# Nanobody variants against FAD assembly factor SdhE

The target was FAD assembly factor SdhE from Thiotrichaceae.

Target sequence: MTEQQQAERLVRLRWACRRTLQALDRPLGNFLRDCFQSLDMGEQFAFERLLKSKDQEILDWLIGNRQPRDTGMCAIIEKVRQHHDNTAGE

Starting nanobody, numbered sequentially along the chain: EVQLLESGGGEVQPGGSLRLSCAASGFTVSNYLMSWYRQAPGKQREWVSNISPNGDIAYAESVKGRFTISRDNAKNTLYLQMSSLRAEDTAVYYCARIRRGRRFFDMVWGQGTLVTVKP

Every structure and every effect on binding described here was a computational prediction, not a measurement.

## R100T

R100T was predicted to enhance binding greatly. The starting binder had no reliably modelled position on the target, whereas this design settled into place with T100, in CDR3, just grazing target A23. So light a contact suggested that the gain came mainly from removing a long, positive side chain. R100T became the working design.

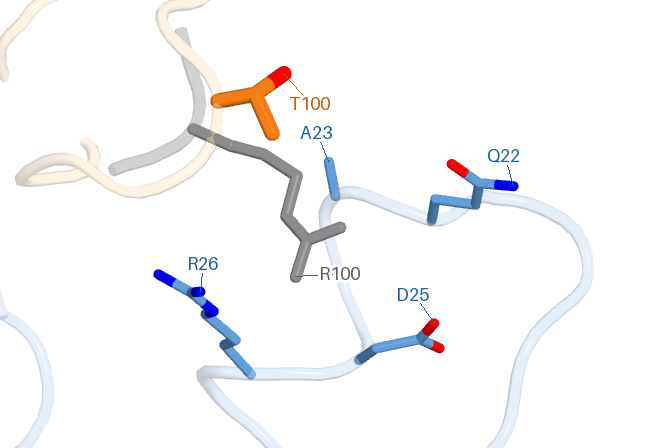
R100T beside target Q22, A23, D25 and R26, with the old side chain gray, the new one orange and target residues blue. Here and below, any dashes link polar atoms that lie close in one sampled model; a bond that most other predictions lack is treated as absent in the text.

## R103K

The computed change in binding for R103K was negligible. In CDR3, R103 had rested against target D85 and A88, while lysine kept the positive charge but only brushed those residues and H84. The arginine's packing apparently contributed little, and the edit was not kept.

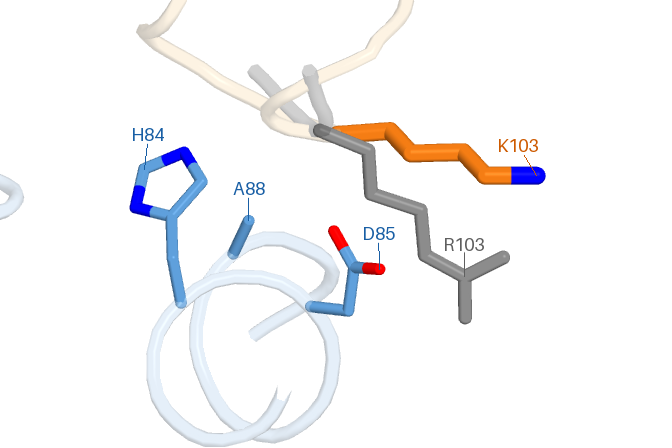
R103K with target H84, D85 and A88.

## F104G

The F104G design was expected to bind far more strongly than the working design. F104 had packed against target P27, L62 and H84, whereas glycine merely skimmed H84, D85 and A88. Hydrogen bonds appeared elsewhere: from binder N54 to target Q22, from binder T100 to the backbone of target A23, and between the backbones of binder R102 and target G89.

Glycine has no side chain and allows unusual backbone angles, so it probably let CDR3 seat itself better as a whole. The working design became R100T/F104G.

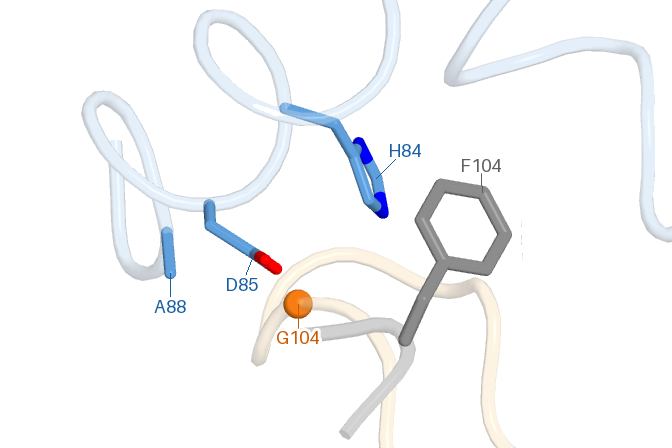
F104G with target H84, D85 and A88, the old binder laid onto the new pose.

## T100E/R102H

T100E/R102H was predicted to reduce binding. E100 formed a salt bridge with target R26 and packed more widely, but lacked threonine's hydrogen bond to the backbone of target A23. H102 gave up arginine's packing on target R26 and its bonds to G89, and binder N54 lost target Q22. The new charge pair evidently did not repay these losses, although neither edit could be blamed alone. Both were dropped.

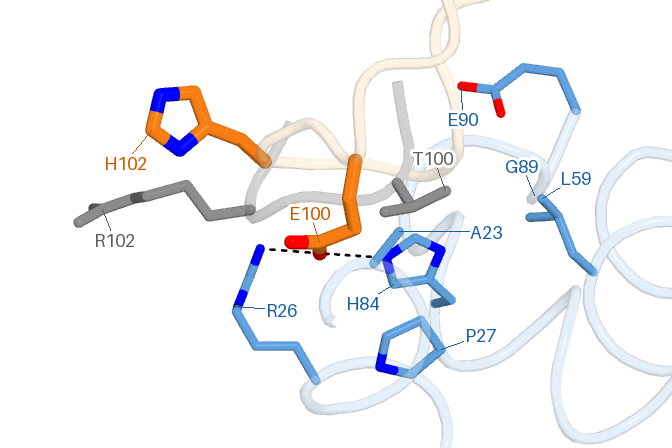
T100E/R102H with target A23, R26, P27, L59, H84, G89 and E90.

## N50H/N54K

The computed change for N50H/N54K was a decrease in binding. Both CDR2 positions kept their hydrogen bonds, H50 to target Q56 and K54 to target Q22, and the histidine added packing on target L21. Farther away, binder F105 lost its packing on target D85. These contacts did not clearly explain the decline, and both asparagines stayed.

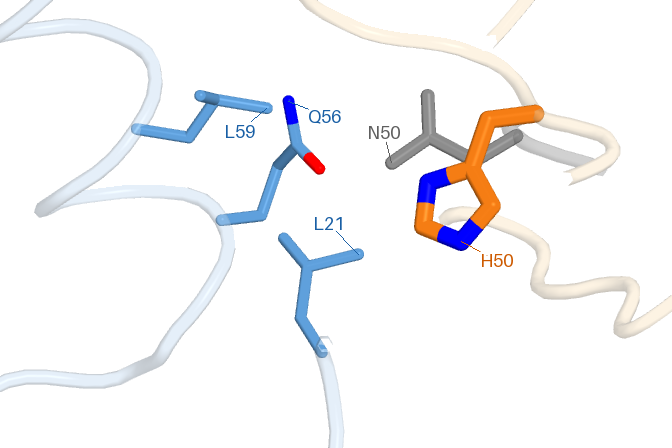
N50H with target L21, Q56 and L59.

## S52Q

For S52Q, binding was expected to match that of the working design. Serine had scarcely reached target L21, while the longer glutamine packed against it and hydrogen-bonded to the backbone of T20 and Q22 in the same stretch of the target. However, binder N54 and T100 lost their bonds to target Q22 and A23, and binder F105 replaced I98 against target I63. Gains and losses seemed to cancel, and the working design was unchanged.

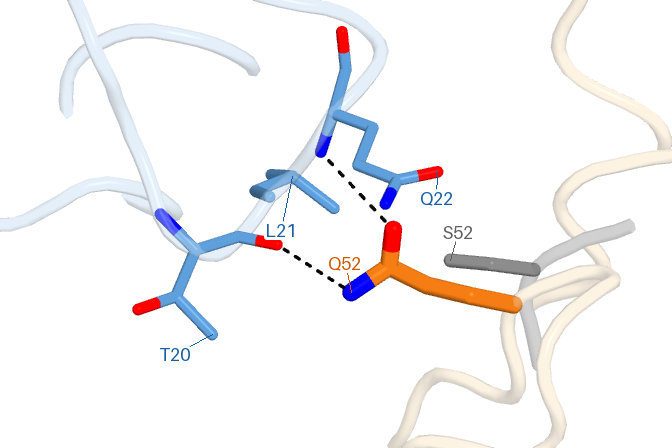
S52Q with target T20, L21 and Q22.

## D56Q/G101Y

The prediction for D56Q/G101Y was reduced binding. Binder Q56, in CDR2, gained only a faint contact with target T20. G101 had made a backbone hydrogen bond to target H84, but tyrosine found no lasting partner. Binder G104 now bonded to H84 instead, while binder R102 and F105 lost their backbone bonds to target G89 and D85. This suggested a rearranged CDR3, though the two edits were not separated. Neither was retained.

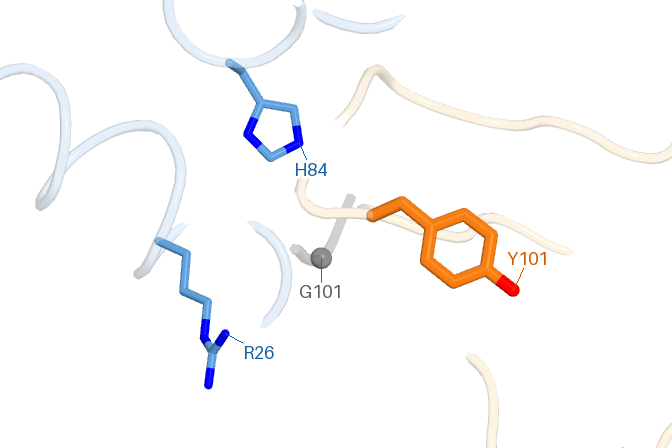
G101Y with target R26 and H84.

## G101F

G101F produced a large decrease in computed binding. The backbone at this position bonded to target R26 in place of H84. Binder R102 again lost its backbone bond to target G89, and binder F105 lost both its bond to and its packing on target D85. Both designs with a ring at 101 thus broke the same backbone links, suggesting that the loop's shape depended on glycine, which stayed.

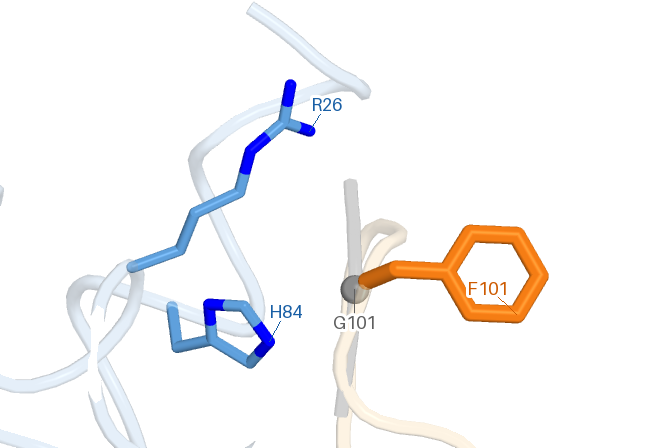
G101F with target R26 and H84.

## F105Y

The F105Y design was expected to bind far more weakly than the working design. F105 had nestled among the target's helical residues P27, L62, R81, H84 and D85, with a backbone hydrogen bond to D85. With tyrosine, the binder could no longer be placed reliably. The added hydroxyl may have lacked room or a polar partner, though no dependable structure was available to show this. The edit was rejected.

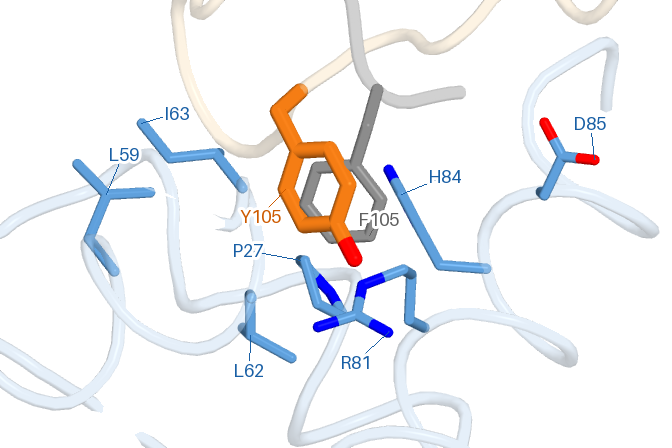
F105Y with target P27, L59, L62, I63, R81, H84 and D85.

## F105L

F105L was predicted to reduce binding. Leucine preserved the backbone bond to target D85 and the packing on R81 and H84, but no longer packed against P27, L62 or D85. Hydrophobic character alone seemed insufficient without the reach of the flat ring, so phenylalanine remained.

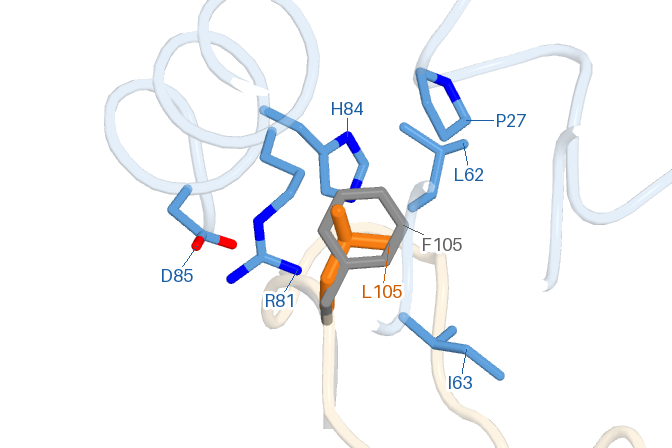
F105L with target P27, L62, I63, R81, H84 and D85.

## R102T

The modelled change for R102T was a decrease in binding. Threonine kept the bond between its backbone and that of target G89, but lost arginine's side-chain bond to G89 and its packing on target R26. Binder F105 also stopped packing on target D85. Arginine's long stem and hydrogen-bonding tip probably spanned a distance that threonine could not, and the edit was discarded.

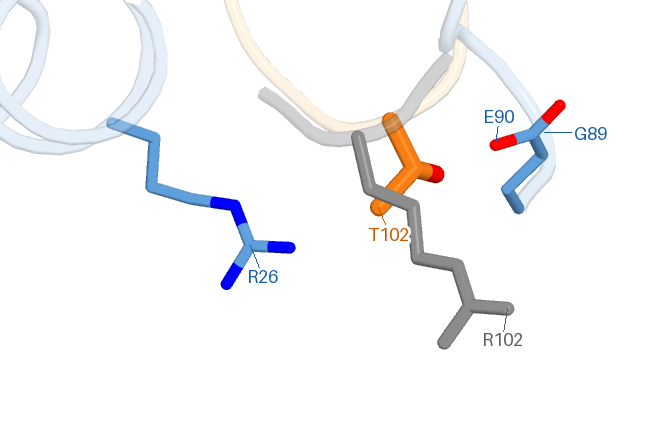
R102T with target R26, G89 and E90.

## T100F

For T100F, expected binding fell far below that of the working design. The ring packed against target A23, P27, L59 and I63, but threonine's hydrogen bonds to target A23 and H84 disappeared. Binder N54 also lost target Q22, and binder F105 lost target D85. Bulk at 100 probably displaced the loop, consistent with the poorer designs carrying arginine or glutamate there. T100 was retained.

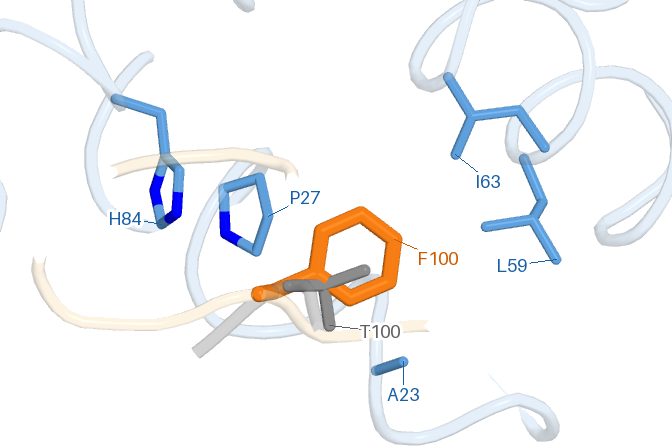
T100F with target A23, P27, L59, I63 and H84.

## F105D

The prediction for F105D was reduced binding. Short, charged aspartate kept none of the ring's contacts, and binder T100 came away from target A23. Binder R99 now packed on target I63 and formed a salt bridge with D85, though close to the like charge of target R81. That alternative arrangement may explain why the penalty was smaller than with tyrosine. The edit was not kept.

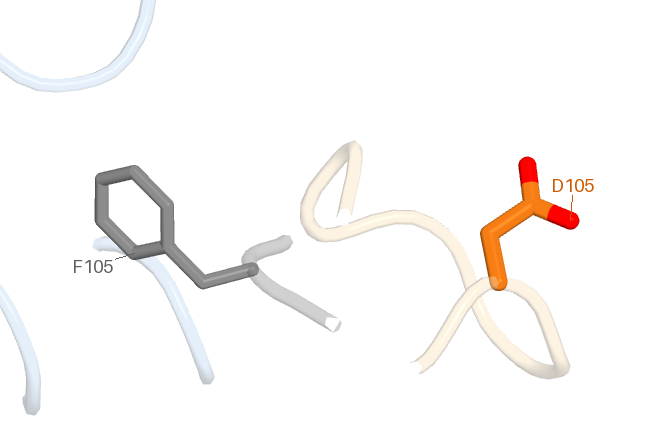
F105D, the old binder laid onto the new pose, with no target residue near enough to draw.

## S52Q/D106S

The computed change for S52Q/D106S was an increase in binding. Q52 again packed on target L21 and bonded to the backbone of T20 and Q22, while binder N54 lost its bond to target Q22. This time, binder T100 kept its bond to target A23.

Since S52Q alone had been neutral, D106S appeared to make the difference, by itself or together with glutamine. Neither aspartate nor serine at 106 touched the target consistently, so the effect was presumably indirect. Both edits joined the working design.

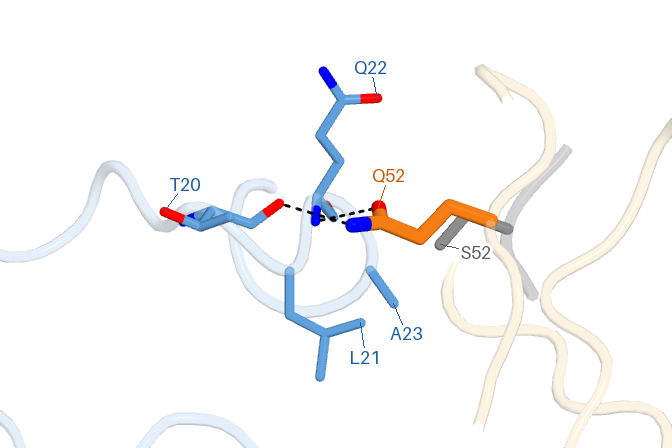
S52Q with target T20, L21, Q22 and A23.

## L33V/N50P

L33V/N50P was predicted to reduce binding sharply, leaving no dependable bound arrangement. L33, in CDR1, had packed on target L21, and binder N50 had lightly touched target L21 and Q56. Valine could have shortened a useful hydrophobic contact, while proline could have distorted the strand leading into CDR2. Their effects were not separable, and both were dropped.

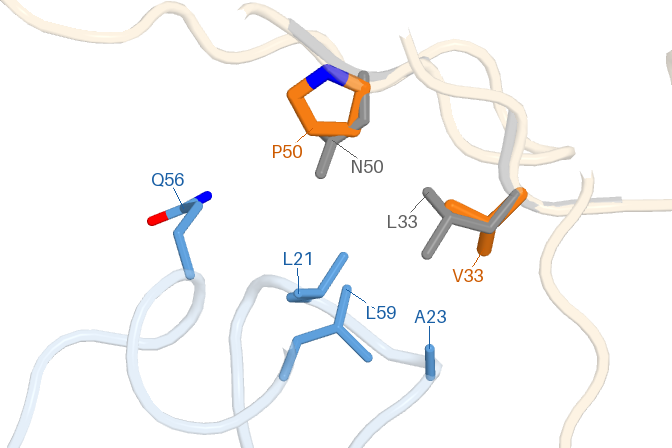
L33V/N50P with target L21, A23, Q56 and L59, the variant laid onto the earlier design's pose.

## Q52K/F105L

Q52K/F105L gave a large decrease in computed binding, and the binder's placement became uncertain. Lysine lacked the amide through which Q52 had bonded to the backbone of target T20 and Q22, and leucine had already proved a poorer fit near target P27 and L62. Weakening both patches together may have compounded the damage. Neither edit was carried forward.

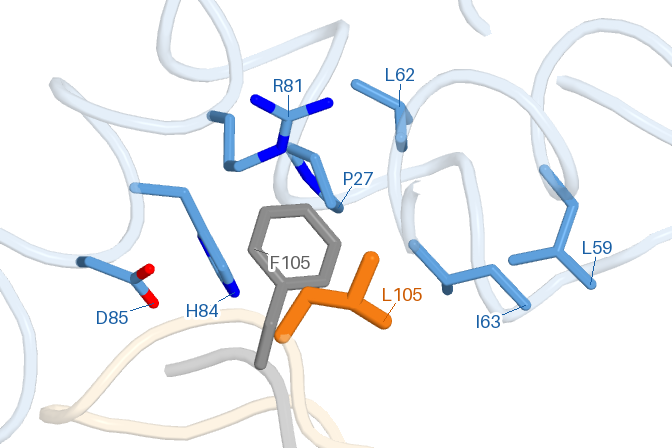
F105L with target P27, L59, L62, I63, R81, H84 and D85, the variant laid onto the earlier design's pose.

## P53S

The P53S design was expected to bind about as well as the working design. Neither residue made a persistent contact with the target, and CDR2 apparently did not depend on proline's rigidity here. The edit was not adopted.

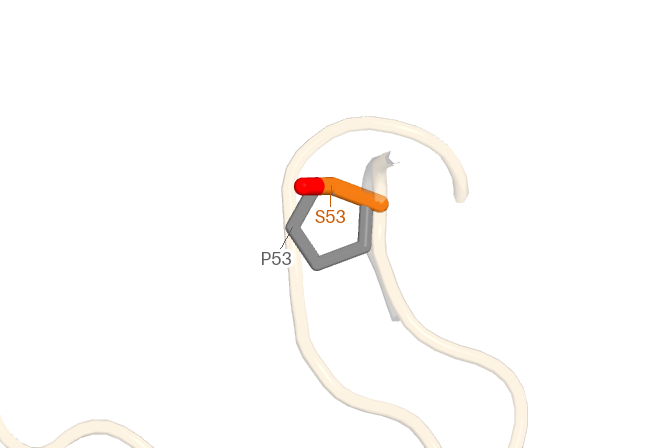
P53S, with no target residue near enough to draw.

## G104Y

G104Y was predicted to reduce binding. Despite its size, tyrosine only grazed target H84 and D85, much as glycine had, and binder F105 lost its backbone bond to target D85. As with the original phenylalanine, a ring at 104 seemed to hinder its neighbours. Glycine stayed.

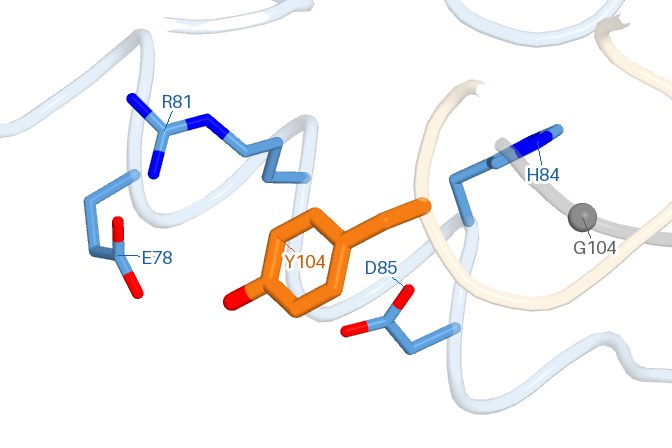
G104Y with target E78, R81, H84 and D85, the old binder laid onto the new pose.

## S52Q/R100T/F104G/D106S

The best design overall carried S52Q/R100T/F104G/D106S and was predicted to bind far better than the start.

Final sequence: EVQLLESGGGEVQPGGSLRLSCAASGFTVSNYLMSWYRQAPGKQREWVSNIQPNGDIAYAESVKGRFTISRDNAKNTLYLQMSSLRAEDTAVYYCARIRTGRRGFSMVWGQGTLVTVKP

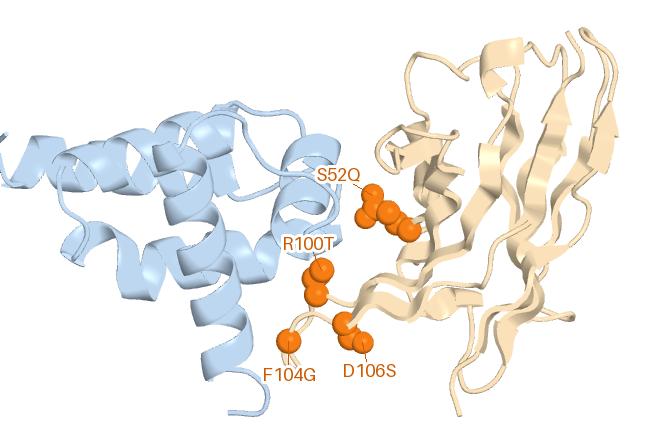
The final complex, with the target pale blue, the binder pale orange and side chains that differ from the start as orange spheres.

The predictions favored a CDR3 with phenylalanine at 105, fitted among target P27, L62, R81, H84 and D85. Around it they favored small, polar threonine at 100 for the backbone of target A23, long arginine at 102 for target R26 and G89, and glycines at 101 and 104. Glutamine at 52 suited the backbone of target T20 and Q22, but improved predicted binding only alongside serine at 106.

Hydrophobic support came from binder L33 on target L21, binder I98 on target L59 and I63, and binder M107 on target I63. Framework residues Y37, Q44, R45 and W47 met the target patch of Q56, D60, N65 and R66, but were never varied.

The predictions disfavored bulky residues at binder positions 100, 101 and 104, shortening R102, every tested replacement of F105, and the paired edits involving N50. Added packing was generally a poor trade when it cost CDR3 its backbone hydrogen bonds to the target.